Side-chain changes in a minibinder for an RNA nucleotidyltransferase

The target was an RNA nucleotidyltransferase from Dialister micraerophilus.

Target sequence: MPGIRAVDGNKITDYNHDVKGSEMVEALFTRWKMADFSIKRISWLVRNHMKFHFFANNSNANRIRWVRRLAKSGQFENQKDLNEAFLQLLDVCKADIIGCGKDIKNTEGHVLFYNEIKNIIFKIPVSKKELKINKDIIKALEPFVGEGIKNLFERVQNGTLNNSNLALYKAALRYRRRQRNENT

Starting binder sequence: MPVDEKSPEYRKILREFVKELRELKEKGKLTPEELDKVHAKYEDKISNNYALMAAVILIRIFGGVSEEGVDRLVDYLLDNPEKIKSLFKPPAKQ

Co-folded model of the target and the binder:
Amino acid sequence: MPGIRAVDGNKITDYNHDVKGSEMVEALFTRWKMADFSIKRISWLVRNHMKFHFFANNSNANRIRWVRRLAKSGQFENQKDLNEAFLQLLDVCKADIIGCGKDIKNTEGHVLFYNEIKNIIFKIPVSKKELKINKDIIKALEPFVGEGIKNLFERVQNGTLNNSNLALYKAALRYRRRQRNENT
Amino acid sequence: MPVDEKSPEYRKILREFVKELRELKEKGKLTPEELDKVHAKYEDKISNNYALMAAVILIRIFGGVSEEGVDRLVDYLLDNPEKIKSLFKPPAKQ
Repeated sequence: MPGIRAVDGNKITDYNHDVKGSEMVEALFTRWKMADFSIKRISWLVRNHMKFHFFANNSNANRIRWVRRLAKSGQFENQKDLNEAFLQLLDVCKADIIGCGKDIKNTEGHVLFYNEIKNIIFKIPVSKKELKINKDIIKALEPFVGEGIKNLFERVQNGTLNNSNLALYKAALRYRRRQRNENT
Repeated sequence: MPVDEKSPEYRKILREFVKELRELKEKGKLTPEELDKVHAKYEDKISNNYALMAAVILIRIFGGVSEEGVDRLVDYLLDNPEKIKSLFKPPAKQ
């Protein structure tokens, strides 16, 4: 029995509206000669503002999965960039609520949801530079450093490896051992 | 050429801009061509951040803006200028 999709029927309709709105905004602001960063960010905000409303009003939605998909999407430079995008999304949703005549107090759930999202964002690296790699971890990966860092990064992003010096060191040693065995 | 963002005249111009977009929506004429005409009408009267504020306004306009909501949206935009301006500054690469 499809549980979540049956409940989200209106959500599917709302996403199609957001997609068309984001496409119009991209075309419009390209003609208005806005900077590419601004066009992409504003398009992303339009596309995602209804989803932010949904998550803010529905505690059962999988918040970690959403953040993980975004962290892996290639759309954001680092955790700080993703966090700024979510702050902007919160502000867009506040403007949306205010613009329909509602009291600012109706945004309290949105603020609480953002605070939860912020904590998740800073636990999921967006860039390899956000891995807590030190010299001992690099040495533990030699001679497979490049591939090893990529492997550790993907595992941390997927939630199967903690982003700590100790966890990364142990994982680096296991990765090197496996690579040596595969080469024999 | 741009009106001072802190002046009462700026608030009045921004209110007129939002109302014009709302009227386009109500007439079923919120099209790229009509939006370009509105943009051309207001771009010289508002600061370099006009297109940014238009983006936030358009998000709300797609959802519908009540007559009461026009003033509230304008007030929100004027009270939060740094948040709007952040849409035009790429994040630091750190």

Every structure and outcome described here came from a model's prediction, and none was measured in an experiment.

1. The first mutation, L73F, enlarged a leucine in binder helix 4 that grazed target A95, I98 and G99. Predicted binding was unchanged, so the starting design remained the incumbent, the best design so far. The phenylalanine only brushed target A95 and I98, and its extra bulk apparently found little more surface to cover.

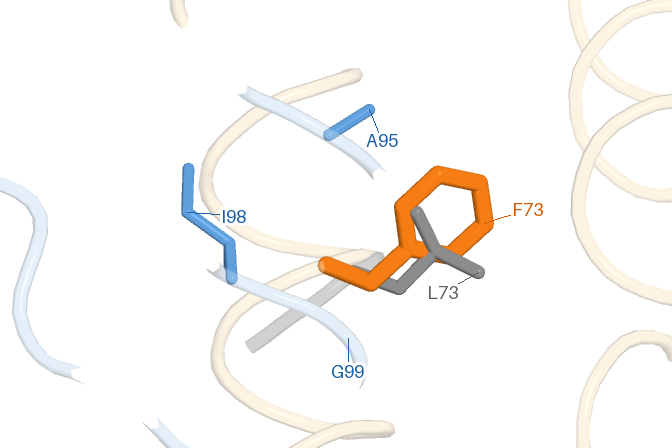
L73F beside target A95, I98 and G99, with the old side chain in gray, the new one in orange and target residues in blue. Each close-up shows one of several predicted models, with close polar atoms joined by dashes; only those that persist from model to model count as bonds in the text.

2. Binder L87, in helix 5, rested against target Q88 and made a backbone hydrogen bond to target S38. L87Y came out level in the prediction and was set aside. The tyrosine still lay against Q88 but lacked the hydrogen bond, and its ring gained no new partner.

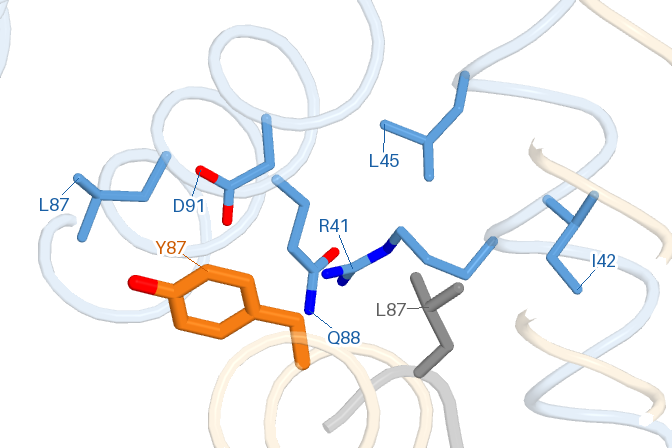
Binder mutation L87Y among target R41, I42, L45, Q88 and D91.

3. P32E/R60V changed a helix 2 proline that skimmed target L28 and R31, along with an arginine in helix 3. The arginine lay against target D96, G99 and C100, forming a salt bridge with D96 and hydrogen bonding to its backbone. Predicted binding improved, and this variant became the incumbent. E32 formed a salt bridge with target R31 and leaned on M24 and L28, while V60 had no lasting contact. In a shifted pose, binder F62 reached target V46 and binder S66 bonded to the target C100 backbone, though binder K83 lost its salt bridge to target D91. An acid facing R31 was a plausible source of the gain, but neither mutation was tested alone.

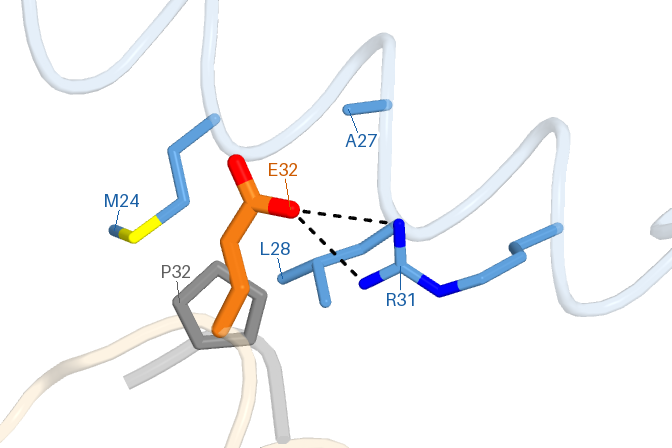
P32E with target M24, A27, L28 and R31.

4. I61L swapped a helix 3 isoleucine, which sat against target M24, for its isomer. The prediction did not separate the two, and isoleucine stayed. Leucine made only glancing contact with target H17, M24 and V25, and binder L87 slipped off target V92. At this stage, snug packing at position 61 seemed dispensable.

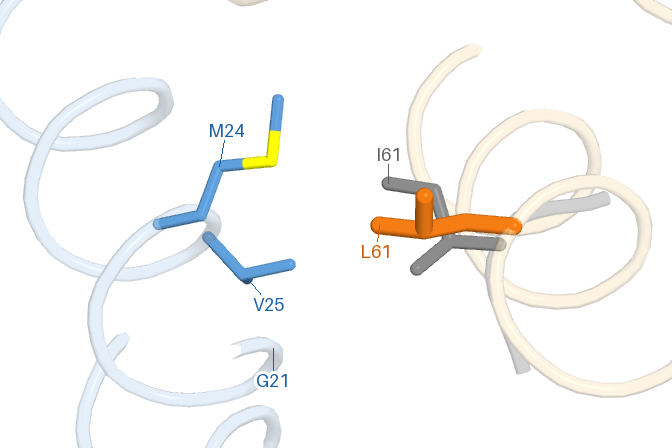
I61L with target G21, M24 and V25.

5. V56T put a hydroxyl on a helix 3 residue that had no consistent contact with the target. Predicted binding held steady, and the mutation was dropped. Threonine nestled against target F29 and W32, binder F88 also reached F29, and binder K83 regained its salt bridge. The cost of placing a polar group among aromatic rings may have offset these additions.

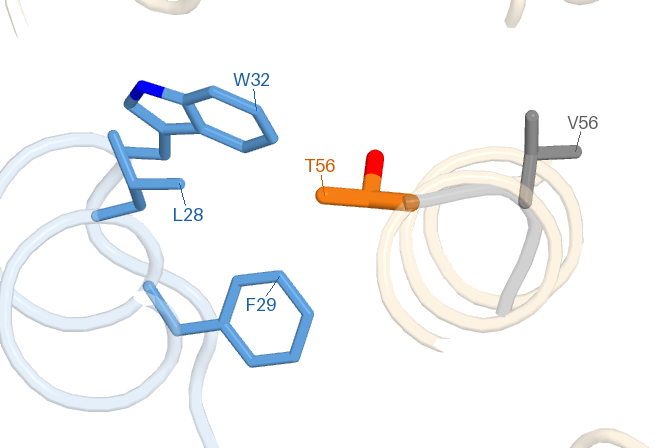
V56T with target L28, F29 and W32, the old binder laid onto the new pose.

6. Binder K27, in helix 1, also had no regular partner on the target. Shortening it with K27S made no real difference to predicted binding, and the incumbent stood. Serine was just as uninvolved, which probably explained the tie. The salt bridge from binder K83 to target D91 reappeared, again without evident benefit.

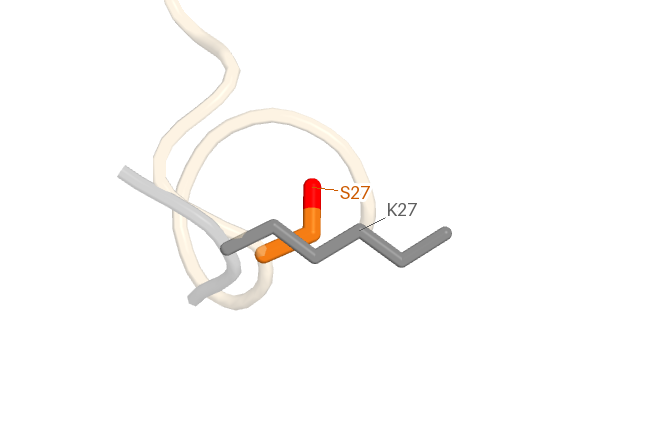
K27S, with no target residue near enough to draw.

7. H39I/K93R replaced a helix 2 histidine lying against target W32 and a tail lysine that brushed target E77. The pair finished even with the incumbent in the prediction and was not kept. I39 touched both L28 and W32 of the target, while R93 made no stable contact. The pose moved, bringing binder Y50 onto W32 but breaking the hydrogen bond from binder D36 to that tryptophan. Contacts seemed to have been traded for others of similar worth.

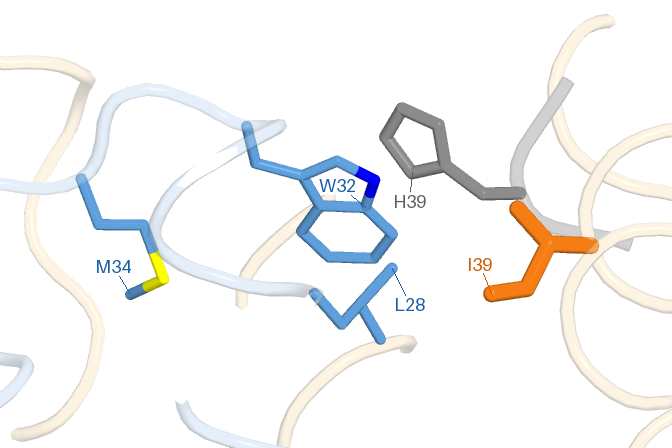
H39I with target L28, W32 and M34.

8. L73A cut back the helix 4 leucine, which by now pressed on target A95. The variant came out behind in the prediction, so leucine was retained. Alanine only skimmed target A95, I98 and G99. The binder also shifted, with F62 leaving target V46 and S66 losing its hold on target C100, although some contacts formed elsewhere. Since phenylalanine had been tolerated, position 73 probably needed a sizeable hydrophobic side chain to keep this region seated.

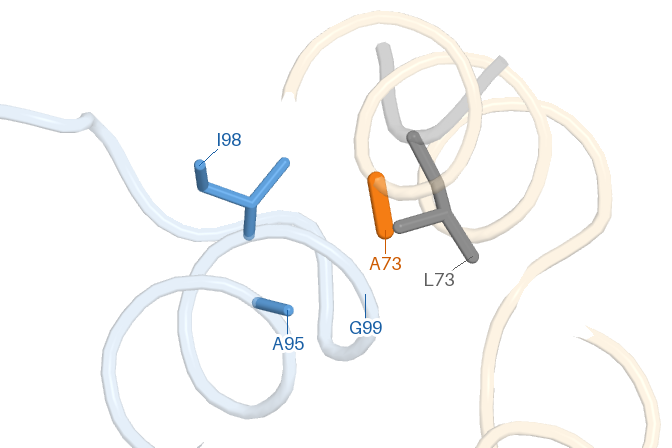
L73A with target A95, I98 and G99.

9. E26M removed a charge from helix 1, at a position with no persistent target contact. Predicted binding was unchanged, as was the incumbent. Methionine did not engage the target either, suggesting, as in round 6, that this stretch of helix contributed little to the interface.

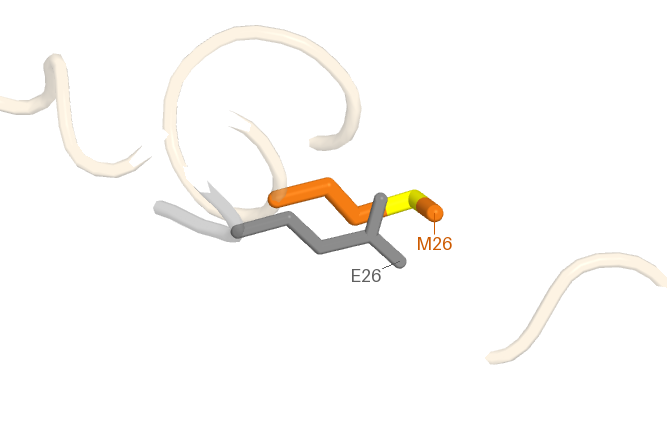
E26M, with no target residue close enough to show.

10. V65Q/K83D altered a loop valine resting on target G99 and a helix 5 lysine that lay against target D91, near the like charge of target K94. Predicted binding was reduced, and both mutations were discarded. Q65 kept the G99 contact, but D83 placed a negative charge beside D91, and binder S66 stopped packing against target C100. Repulsion between the acids was a likely cause, though the glutamine could have contributed.

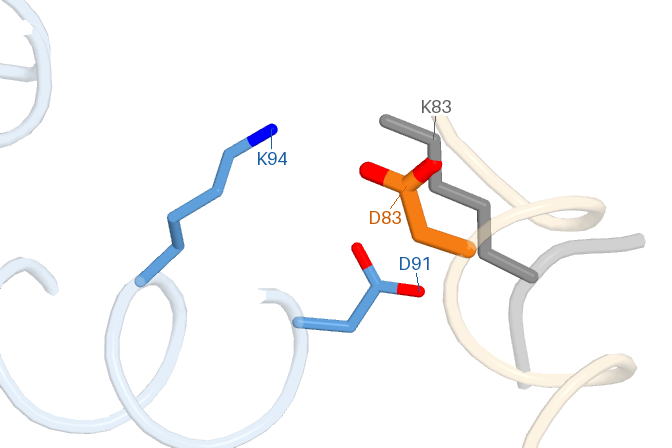
K83D with target D91 and K94.

11. S66I/Q94N changed a loop serine and the binder's last residue, which lightly touched target E77 and N78. The serine had hydrogen bonded to the backbone of target G99 and C100 and packed against C100. The prediction was a tie, leaving the incumbent in place. I66 kept that packing and the backbone-to-backbone bond with G99, while N94 grazed N78. The serine hydroxyl therefore appeared expendable.

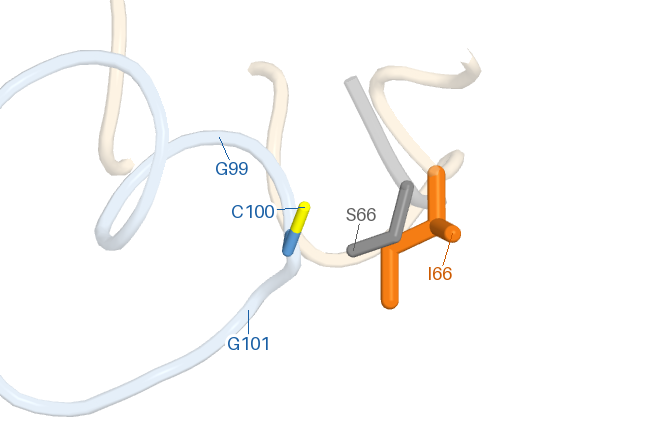
S66I with target G99, C100 and G101.

12. In H39F/I61A, the histidine against target W32 grew larger and the isoleucine against target M24 grew smaller. Predicted binding stayed about the same, and neither was carried forward. F39 maintained the W32 contact, whereas A61 merely brushed target H17. As the pose adjusted, binder L58 met target V92 and binder F88 met target M34, perhaps compensating for the lost packing.

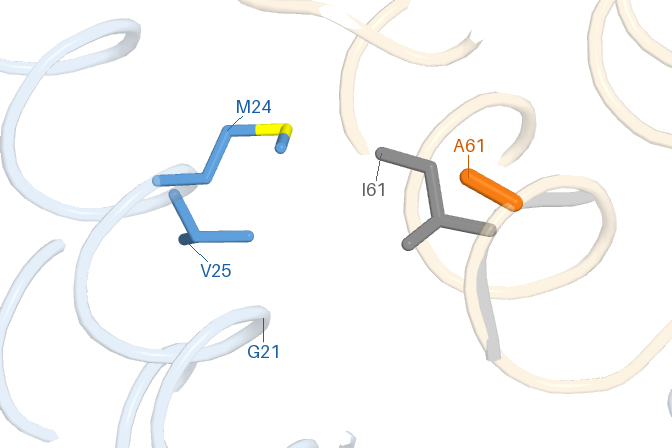
I61A with target G21, M24 and V25.

13. D36E lengthened a helix 2 aspartate that formed a salt bridge with target R31 and a hydrogen bond with target W32. It came out neither ahead nor behind in the prediction, so aspartate remained. In a shifted pose, glutamate kept the salt bridge and exchanged the W32 bond for contact with target L28. The shared negative charge may have mattered more than side-chain length.

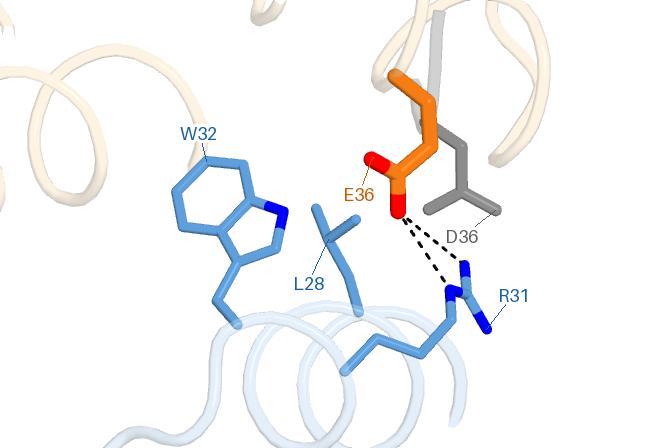
D36E with target L28, R31 and W32.

14. V60R/L87I restored arginine where valine had no steady partner, and reshaped the helix 5 leucine that lay on target Q88 and V92. This variant came out ahead in the prediction and took over as incumbent. The pose moved, and R60 now touched target M24 instead of its original partner, D96. I87 packed against target I42 and Q88 and made a backbone hydrogen bond to S38, while binder Y50 and Y76 bonded to target D91. Isoleucine's branching may have suited this patch, but the pairing left the credit uncertain. Both removing and restoring R60 had now accompanied a predicted gain.

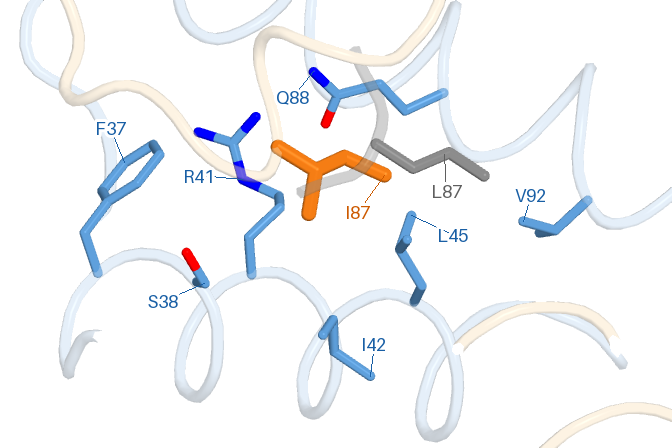
L87I with target F37, S38, R41, I42, Q88 and V92.

15. L58V trimmed a helix 3 leucine that sat against target A95 and D96. Predicted binding improved, and the valine was carried forward in a new incumbent. V58 kept only the A95 contact. Elsewhere, binder M53 moved from target I42 to W32, binder I61 reached target V46 and binder R72 met target G101, while binder Y50 lost its bond to D91. A smaller side chain may have relieved crowding beside the charged D96 and let helix 3 settle.

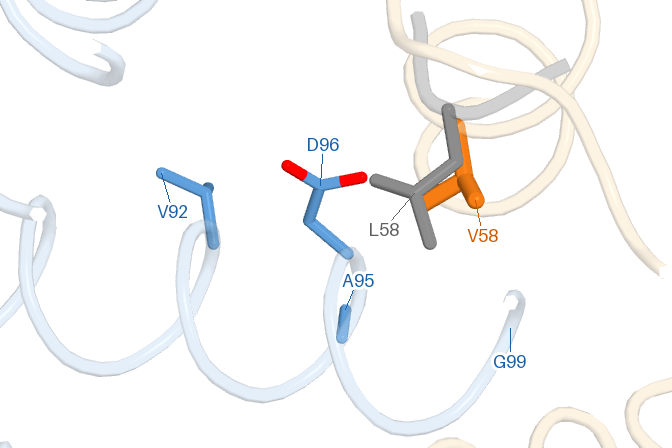
L58V with target V92, A95, D96 and G99.

16. I61H/G69Y replaced an isoleucine now surrounded by target G21, M24, V25 and V46, plus a helix 4 glycine that skirted target I98, G99 and G101. Predicted binding was sharply reduced, and the pair was rejected. Both new residues hydrogen bonded to target D96, and Y69 lay against G99 and C100. The pose changed, pulling binder M53 off target F29, W32 and M34. A polar ring in a hydrophobic patch, a bulky ring in place of glycine, or both could have displaced the binder.

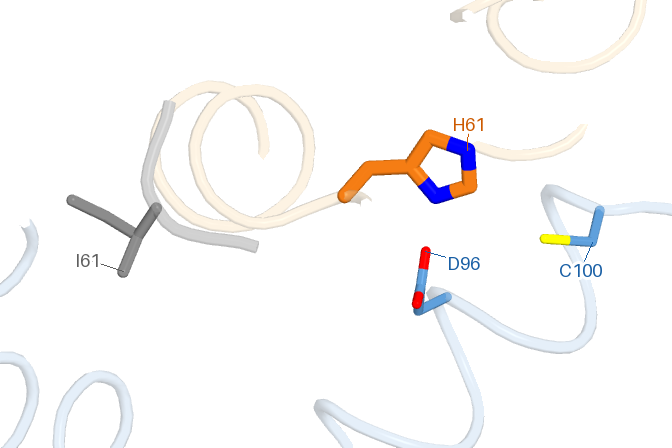
I61H with target D96 and C100, the old binder laid onto the new pose.

17. S66T/R72E changed the loop serine bonded to the target backbone from G99 to G101, and a helix 4 arginine that touched target G101 and K102 and formed a salt bridge with D103. The variant fell behind in the prediction and was not adopted. T66 preserved most of the serine's interactions, but E72 lost those of the arginine and only grazed target I98. Charge reversal near D103 was the likelier cause, as position 66 had tolerated isoleucine, though neither mutation was isolated.

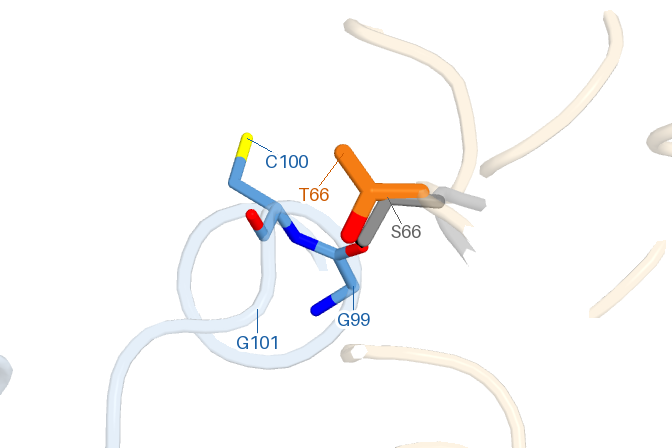
S66T with target G99, C100 and G101.

18. V65L/K83D revisited the loop valine on target G99 and the lysine against target D91. It came out far behind in the prediction, and the incumbent held. L65 still touched G99, while D83 again set one acid beside another. The binder shifted, with M53 leaving target W32, I61 leaving target M24 and Y76 losing its bond to the target D91 backbone. The repeated setback pointed toward K83D, although a change at position 65 accompanied it each time.

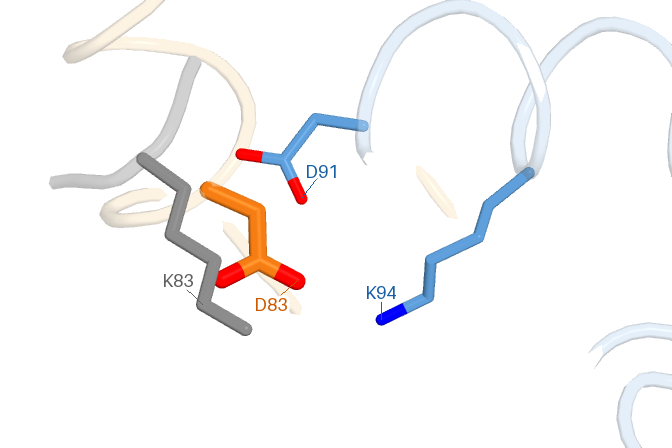
K83D beside target D91 and K94.

The best design overall was the round 15 variant, which differed from the start by P32E/L58V/L87I. Its predicted binding was greatly improved over the starting design, and its interface was modelled with confidence.

Final binder sequence: MPVDEKSPEYRKILREFVKELRELKEKGKLTEEELDKVHAKYEDKISNNYALMAAVIVIRIFGGVSEEGVDRLVDYLLDNPEKIKSIFKPPAKQ

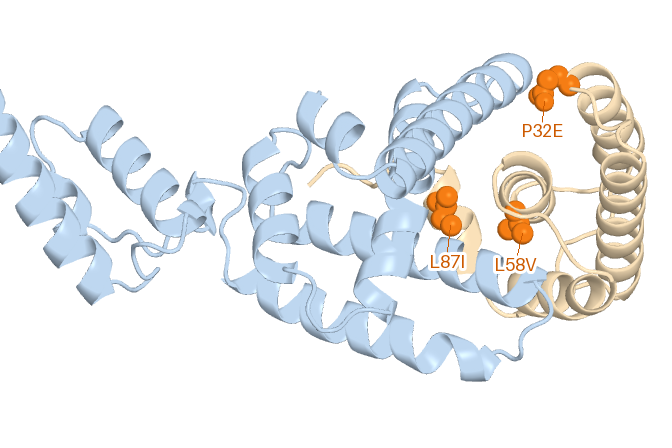
The final complex, with the target in pale blue, the binder in pale orange and side chains that differ from the start as orange spheres.

For this target, the predictions favored a hydrophobic center flanked by complementary charges. Binder M53, V56, I57 and F88 covered target F29, W32 and M34, while binder I61 and F62 met the surface around target V46. Fit seemed to matter more than bulk: valine came out ahead of leucine at 58, position 73 accepted leucine or phenylalanine but fared worse with alanine, and isoleucine at 87 was part of a favored pair. Binder Y76 lay across target K94, A95 and I98, and the backbone at binder position 66 bonded to target G99 with every side chain tried.

Around that center, the favored design placed acids at 32 and 36 facing target R31, arginine at 72 facing target D103, and lysine at 83 beside target D91. The predictions argued against acids at 72 or 83, and against combining histidine at 61 with tyrosine at 69, though each of these cautions rested on paired mutations.